Mutations in a minibinder against a bacterial HNH nuclease domain-containing protein

The target is a bacterial HNH nuclease domain-containing protein.

Target sequence: MAVTHGHGNPSWTRDEVILALELYFECKGKIPGQSDPRVKALSELLRAFPHHSVAARKESFRNLDGVAFKFQNIRQVATGKGLGNVSRIDREVWDELGRDPARVNYLAGLIRANVEMAGRLSEESGADDVFLEGKIVTEVHVRRERDPKLRKRLVDKRRKDGGLSCDICRCTPPSKASQLHEAVYEVHHLVPLSAGQERATRLEDLALLCANCHRMLHRVIAQAKRWLSIEEAKITISESCVWRPNDVD

Starting binder sequence: SENEIDFNEDLMKIIKELIKKAEEYLKENPDVDYVKVEFRHKDKDYYLFVKQDGDQDLQKVKR

In silico complex, binder last:
């Protein structure tokens, strides 16, 4: 048995295991063959995942064989049949979600949406390789909160407090058509959720940002290769562009 | 494709035993980040990686 220093492919993250677990449930516990188009689709999705830099990946990273091998780990944790042991994250995901396939399906859908969004931002920006290669993990931490009304509560509260405005640039909606006002803004989570830890999201954990500031914030986070607070983002955006913070108000 | 790994029972048994041995080594050697095992099965060569966090990965050796 050889012992070396150096790394194979990056370890599977919680989100990656959830995606594999979803397909395992869709197959009703039978491991799909590698020619199954869903296995290819999963491999392609995982390879587009923003969690791992290109430099950390070997050629085999999340290829068909790698995905097929992970299914052996999932079967082991689910049934006791397979390779004898599994990773800590495999165990944690199974202990949390193994008896709730509907929840896994919901979480996987959110993860796919976030990966797709990150890919579109990467294609639209000249520095998008940085967004995918950095150690900046906009980890797709799907909130375990089951109250989809949290966004609505934030918007409703802001309307009551004087109207919708961006928490970075303070812009207000450019249209008198009130039904369009929400479309100007996106909700941003102030603190990324770590793998293996859950908590309820509160209104103070959310920011309301216009589309421009939201896009700039994602770019600044990618360039800094770390998560930024709103206060850090305001400073960086103010120093780097024509946007001017209004400190008097 | 013909390059896909066939996870048949014989291969799985070999991998299972190698993982067990690798994990025993890692338990006794907490400073080691991972174990890489090269092995041969049906005229194909493989690398098996086992990490301290239990993460496992299997790769074909390119020759």
């Amino acid at each position: 048995m050889a012992v070396t220093h150096g790394h194979g492919n990056p370890s599977w993250t919680r989100d990656e295991v959830i995606l594999a677990l979803e397909l395992y449930f869709e197959c009703k516990g039978k491991i799909p063959g590698q020619s199954d188009p869903r296995v290819k689709a999963l491999s392609e999705l995982l390879r587009a995942f923003p969690h791992h830099s290109v430099a950390a990946r070997k050629e085999s990273f999340r290829n068909l064989d790698g995905v097929a091998f992970k299914f052996q780990n999932i079967r082991q944790v689910a049934t006791g049949k397979g390779l004898g042991n599994v990773s800590r994250i495999d165990r944690e995901v199974w202990d949390e979600l193994g008896r709730d396939p509907a929840r896994v399906n919901y979480l996987a859908g959110l993860i796919r949406a976030n990966v797709e969004m990150a890919g579109r931002l990467s294609e639209e920006s000249g520095a998008d390789d940085v967004f995918l290669e950095g150690k900046i993990v906009t980890e797709v931490h799907v909130r375990r909160e089951r109250d989809p009304k949290l966004r609505k509560r934030l918007v409703d509260k802001r309307r009551k407090d004087g109207g919708l405005s961006c928490d970075i640039c303070r812009c207000t909606p450019p249209s008198k058509a009130s039904q369009l006002h929400e479309a100007v803004y996106e909700v941003h989570h102030l603190v990324p959720l770590s793998a293996g830890q859950e908590r309820a999201t509160r209104l103070e954990d959310l920011a309301l940002l216009c589309a421009n500031c939201h896009r700039m914030l994602h770019r600044v986070i990618a360039q800094a290769k770390r998560w930024l607070s709103i206060e850090e983002a305001k400073i960086t955006i103010s120093e780097s562009c024509v946007w001017r913070p209004n400190d008097v108000d | 494709s013909e390059n896909e790994i066939d996870f048949n029972e014989d291969l799985m048994k070999i991998i299972k035993e190698l993982i067990k041995k690798a994990e025993e080594y890692l338990k006794e050697n907490p400073d080691v980040d991972y174990v890489k095992v090269e092995f041969r099965h049906k005229d194909k060569d493989y690398y098996l990686f086992v990490k301290q966090d239990g993460d496992q990965d299997l790769q074909k050796v390119k020759r």

All structures and effects on binding described here come from computation, and none has been measured.

The first mutant carries Asp55→Ser and Asp57→Ser in strand 3 of the starting binder, which serves as the template until a mutant surpasses it. Asp55 rests against target Ser11 and hydrogen-bonds to the backbone of target Trp12, while Asp57 bonds to target Asn9. The pair is predicted to be severely damaging, leaving no reliable binding mode. Serine may be too short to keep these bonds, although neither mutation can be blamed individually.

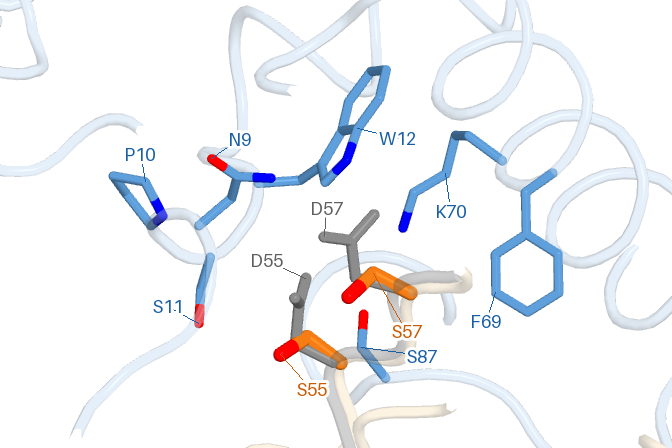
Asp55→Ser and Asp57→Ser are overlaid on the template pose, with old side chains gray, new ones orange and target residues, including Asn9, Ser11 and Trp12, blue. These views use one predicted model apiece and draw its polar contacts as dashes; the discussion ignores those that don't recur across predictions.

Lys36→Asn alters a strand 1 residue that only grazes target Ala2 and Thr4. The mutation is predicted to be advantageous, and this mutant becomes the template. Asn36 makes no lasting contact, and binder Met12 loses touch with target Gly82, so the contacts do not explain the gain.

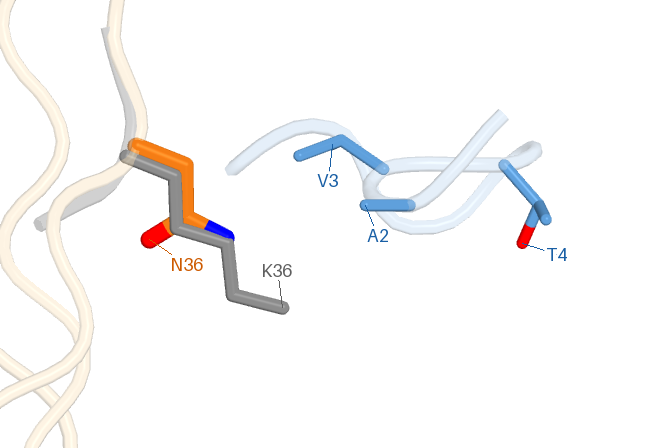
Lys36→Asn is shown beside target Ala2, Val3 and Thr4.

Leu58→Val and Lys62→Asn change a strand 3 residue lying against target Phe69 and a loop residue salt-bridged to target Glu59. The pair is predicted to be tolerated, with no clear gain, and the template stays. Val58 still meets Phe69, Asn62 has no stable partner, and binder Gln59 gains a hydrogen bond to target Asn63. A smaller hydrophobic residue apparently suffices at position 58, and the salt bridge seems dispensable here.

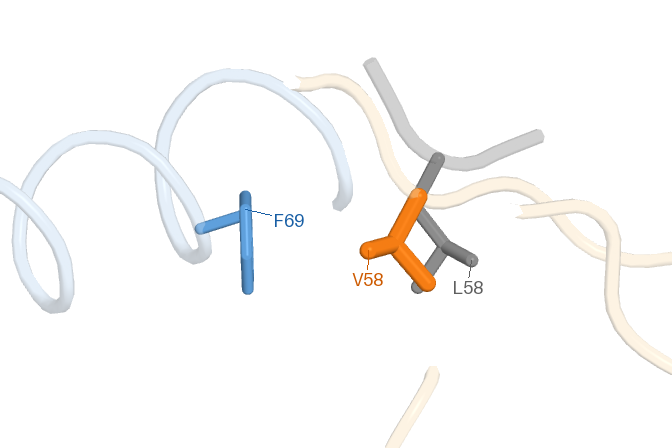
Leu58→Val is shown with target Phe69.

Lys51→Asn shortens a strand 2 side chain that hydrogen-bonds to the target at Ser11 and the Asn9 backbone. It is predicted to be damaging and is not kept. Asn51 only brushes Ser11, and despite new bonds nearby, binder Asp53 and Asp55 lose their bonds to target Ser11 and Trp12, respectively. The reach of lysine probably helps organize this polar network.

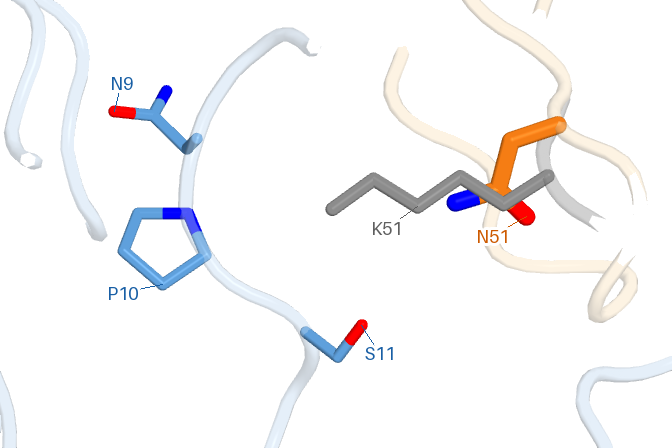
Lys51→Asn appears next to target Asn9, Pro10 and Ser11.

Asp53→Ile replaces a loop residue that hydrogen-bonds to target Ser11 and pairs backbone to backbone with target Arg88. The change is predicted to be highly damaging, and the binder can no longer be placed with confidence. The isoleucine side chain cannot form hydrogen bonds, and its branching may also distort the turn.

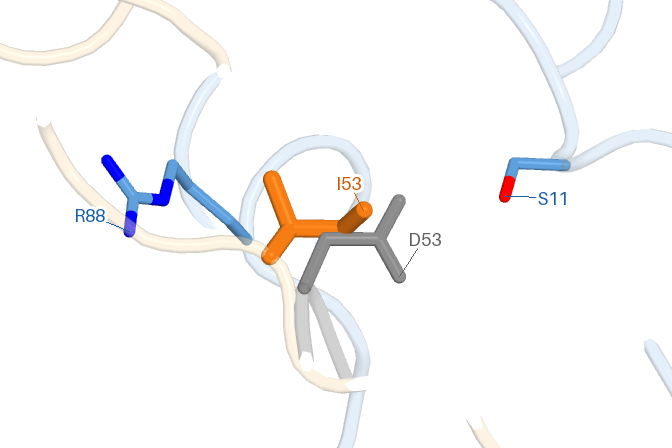
Asp53→Ile is superimposed on the template pose near target Ser11 and Arg88.

Leu48→Ile is combined with Asp55→Ile. Leu48, in strand 2, lightly touches target Phe69, while Asp55 engages target Ser11 and Trp12. This mutant is predicted to be severely damaging and yields no dependable complex. Both mutants lacking Asp55 fare badly, suggesting that its contacts matter, but each carries a second mutation that could be responsible.

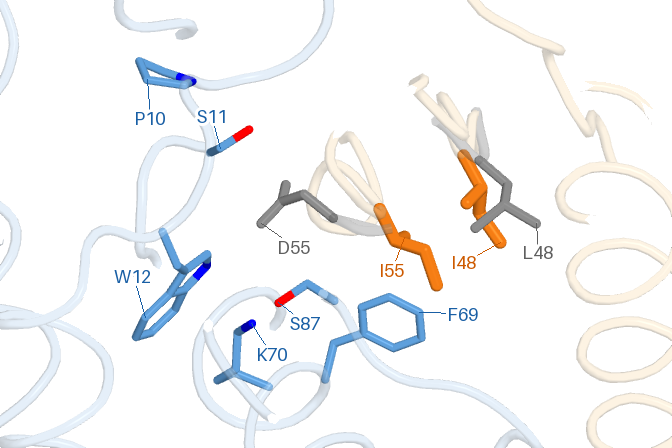
Leu48→Ile and Asp55→Ile are laid onto the template pose, with target residues including Ser11, Trp12 and Phe69.

Gln56→Tyr affects a strand 3 residue that lies against target Phe69 and hydrogen-bonds to target Asn73 and the Asn85 backbone. The substitution is predicted to be damaging. Tyr56 contacts target Phe69, Asn85 and Ser87 but makes neither bond, and binder Ile19 parts from target Leu83. Aromatic packing seems a poor substitute for polar bonds at this site.

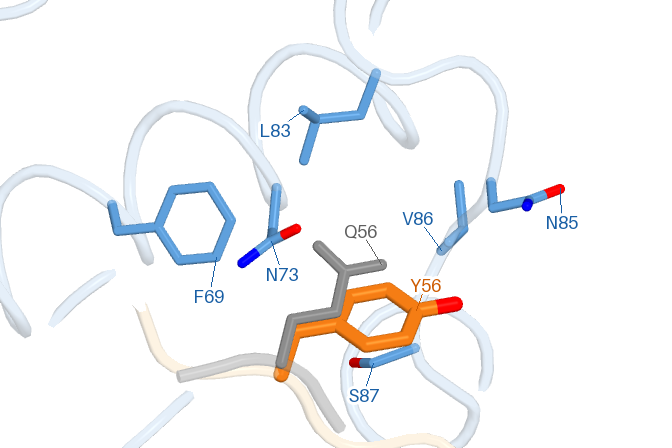
Gln56→Tyr is shown among target Phe69, Asn73, Asn85 and Ser87.

Asp53→Lys reverses the charge of the loop residue bonded to target Ser11 and Arg88. It is predicted to be strongly damaging, with no credible bound arrangement. Repulsion from Arg88 may contribute, but since uncharged isoleucine also fares badly, the simpler inference is that the loop needs the small, hydrogen-bond-accepting aspartate.

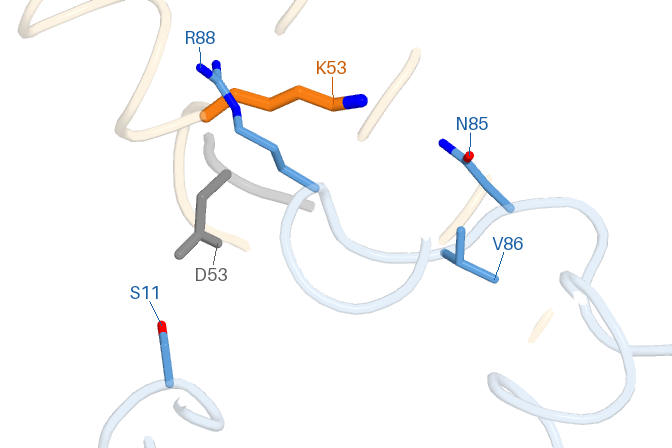
Asp53→Lys is overlaid on the template pose beside target Ser11, Asn85, Val86 and Arg88.

Leu58→Asp puts a carboxylate where leucine meets target Phe69. The mutation is predicted to be severely damaging, and the binder's position becomes uncertain. Burying a charge against an aromatic ring is probably costly, whereas valine preserves the nonpolar contact.

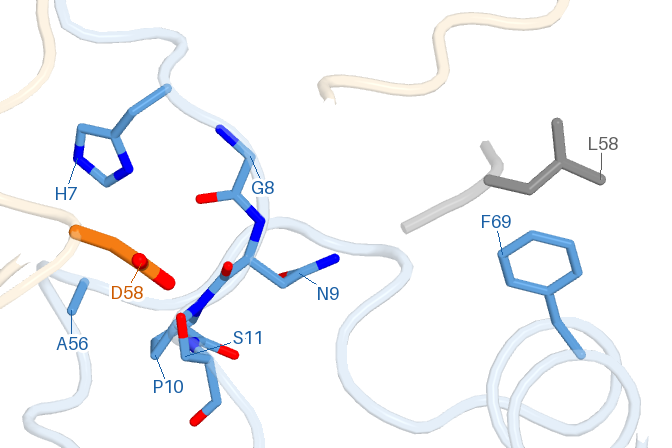
Leu58→Asp is laid onto the template pose, with target residues including His7 through Ser11 and Phe69.

Tyr34→Arg is paired with Gln56→Tyr. In the template, Tyr34 of strand 1 rests on target Val3 and His7, and Gln56 engages target Phe69, Asn73 and Asn85. The combination is predicted to be highly damaging. Arg34 hydrogen-bonds to His7 but leaves Val3, while Tyr56 trades the glutamine's bonds for one to the target Val86 backbone. Because Gln56→Tyr alone costs less, replacing the ring at binder position 34 probably adds to the harm.

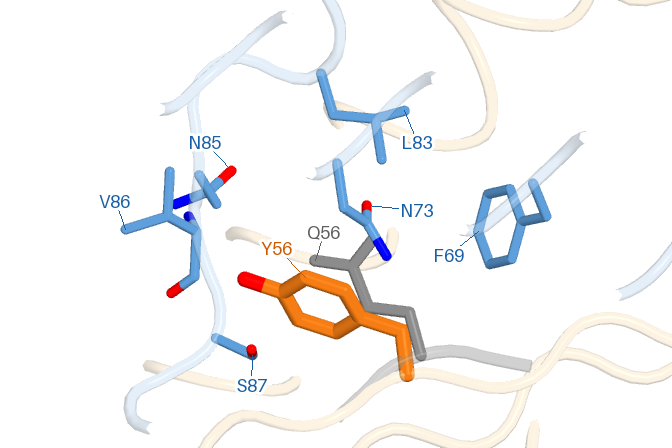
Gln56→Tyr in the double mutant is shown with target Phe69, Asn73, Asn85, Val86 and Ser87.

Leu58→Asn exchanges the leucine on target Phe69 for a neutral amide of similar size. This is predicted to be strongly damaging, and no trustworthy complex emerges. Charge alone therefore seems not to explain the aspartate result, and the variants at position 58 together point to a need for hydrophobicity.

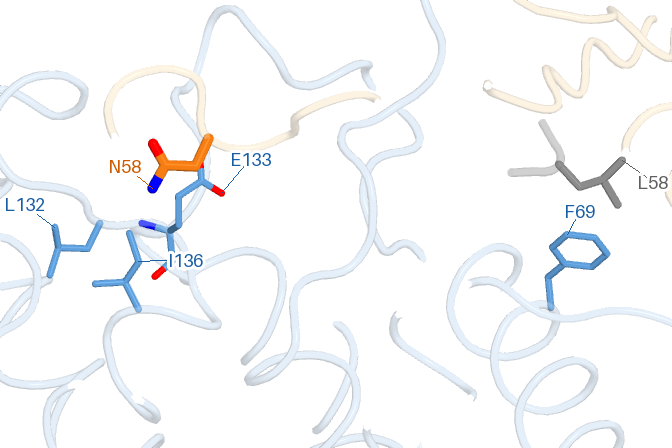
Leu58→Asn is superimposed on the template pose with target Phe69, Leu132, Glu133 and Ile136.

Ile5→Arg and Lys60→Ser alter two binder residues near target Asp65. Ile5, in the N-terminal loop, leans on it and bonds to it through the main chain, whereas Lys60 in strand 3 only skims it. The pair is predicted to be severely damaging, without a well-defined binding mode. Disruption around Asp65 is plausible, but the two effects cannot be separated.

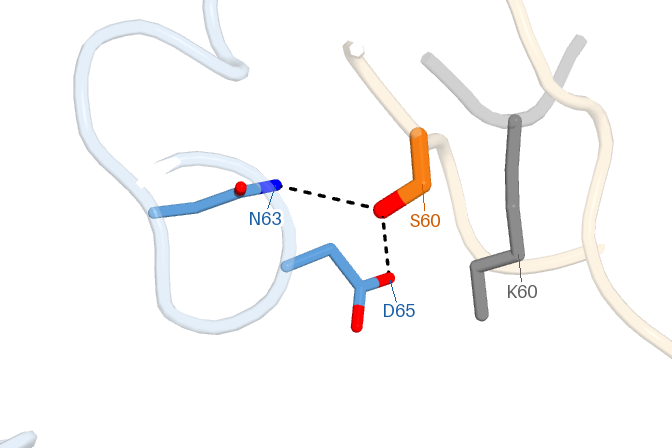
Lys60→Ser is shown near target Asn63 and Asp65.

Asn36→Lys and Gln59→Phe are made in a template that still differs from the start only at position 36. Asn36 has no persistent contact, and Gln59 in strand 3 touches target Ser60. This mutant is predicted to be advantageous and becomes the template. Phe59 spreads over target Ser60, Asn63, Asp65 and Gly66, while the restored Lys36 merely grazes the target's N-terminus. Binder Glu4 and Ile5 gain hydrogen bonds to target Gln34, as those from Ile5 to target Asp65 and from Asp57 to target Asn9 disappear. Phe59 is now the only difference from the start, so the gain over that design likely reflects the broader surface its ring covers.

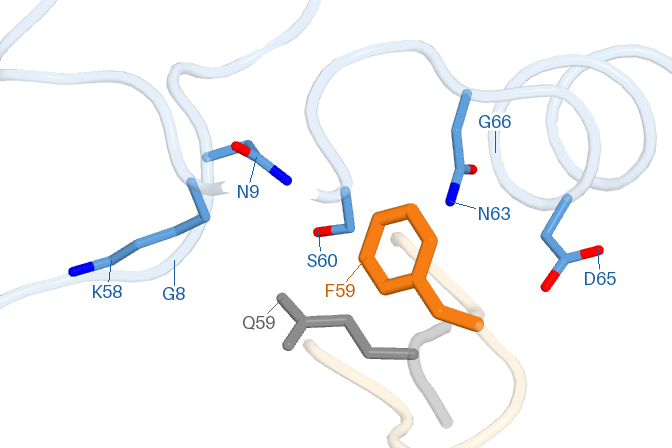
Gln59→Phe is shown with target residues including Ser60, Asn63, Asp65 and Gly66.

Ile5→Tyr is combined with Glu23→Tyr. Ile5 now contacts target Gln34 and Asp65, and Glu23 in the helix touches and hydrogen-bonds to target Asn85. Together the mutations are predicted to be highly damaging. Tyr5 scarcely reaches Gln34, Tyr23 meets Asn85 without bonding, and binder Glu4, Phe7 and Met12 each lose some packing. New contacts elsewhere apparently do not compensate, and either tyrosine could be at fault.

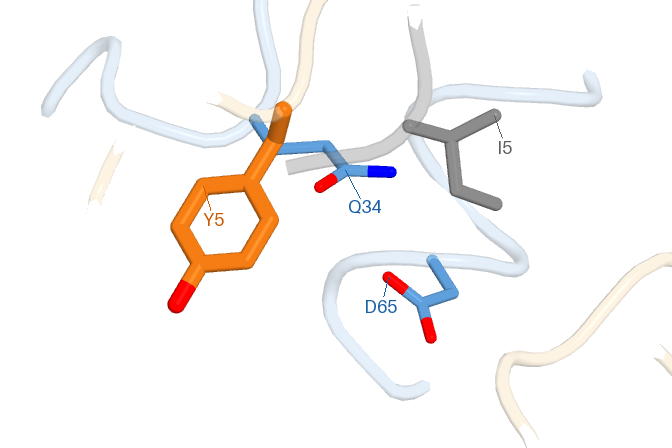
Ile5→Tyr appears beside target Gln34 and Asp65.

Gln56→Arg lengthens the side chain that sits on target Phe69 and bonds to target Asn73 and the Asn85 backbone. The mutation is predicted to be advantageous and is carried into the template. Arg56 retains these interactions, adds a hydrogen bond to Asn85, and packs against Asn73 and target Val86, although binder Ile19 and Glu23 lose packing contacts. Unlike tyrosine, arginine is flexible and rich in hydrogen-bond donors, which probably lets it fill the site while satisfying its polar groups.

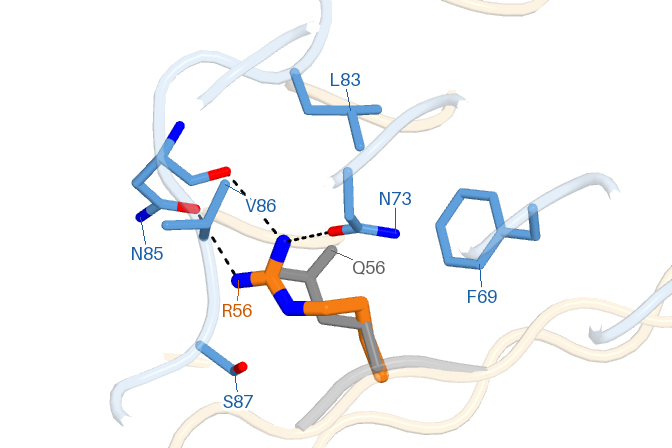
Gln56→Arg is shown among target Phe69, Asn73, Asn85 and Val86.

Leu18→Met and Ala22→Asp both lie in the helix, where Leu18 has no regular target contact and Ala22 just brushes target Met1. The pair is predicted to be tolerated, with essentially no change, and is not adopted. The new residues remain as peripheral as the old, which likely explains the neutral result.

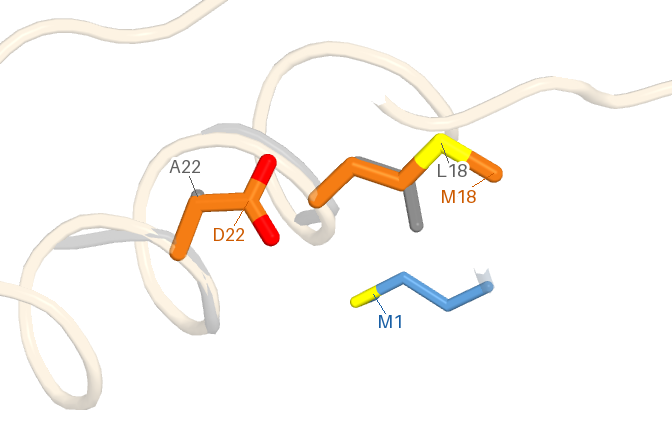
Leu18→Met and Ala22→Asp are shown with target Met1.

The best design overall carries Gln56→Arg and Gln59→Phe, with position 36 back to lysine. Relative to the start, this combination is predicted to be strongly advantageous.

Final binder sequence: SENEIDFNEDLMKIIKELIKKAEEYLKENPDVDYVKVEFRHKDKDYYLFVKQDGDRDLFKVKR

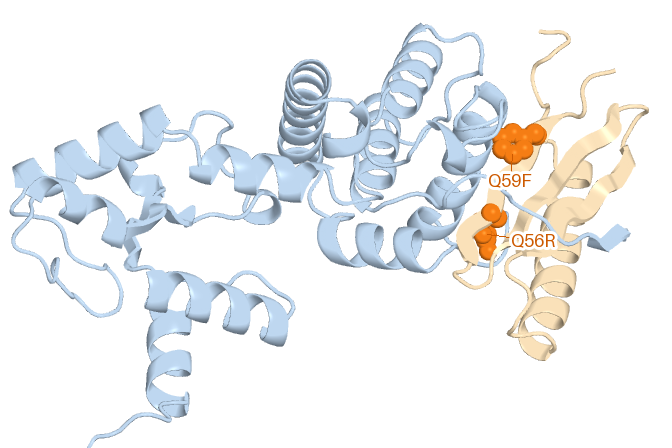
The final complex is shown with the target pale blue, the binder pale orange and the Gln56→Arg and Gln59→Phe side chains as orange spheres.

The predictions favor a binder that engages this target through strand 3 and the residues just before it. Position 56 suits a long hydrogen-bond donor such as arginine, reaching target Asn73 and Asn85. Position 58 needs a hydrophobic residue, leucine or valine, against target Phe69, and position 59 benefits from a phenyl ring over target Ser60, Asn63 and Gly66. Binder Lys51, Asp53 and probably Asp55 are best kept for the polar network around target Ser11. Tyr34, Ile5 and Glu23 also appear worth retaining, though that evidence comes from double mutants. Binder Phe7, Met12 and Ile15 supply nonpolar packing around target Phe69 and Leu83 but are untested.

The predictions disfavor polar residues at position 58, tyrosine at 56, a shorter side chain at 51, and hydrophobic or positively charged replacements at 53. Positions 18, 22 and 62 seem to accept change, with little effect on predicted binding.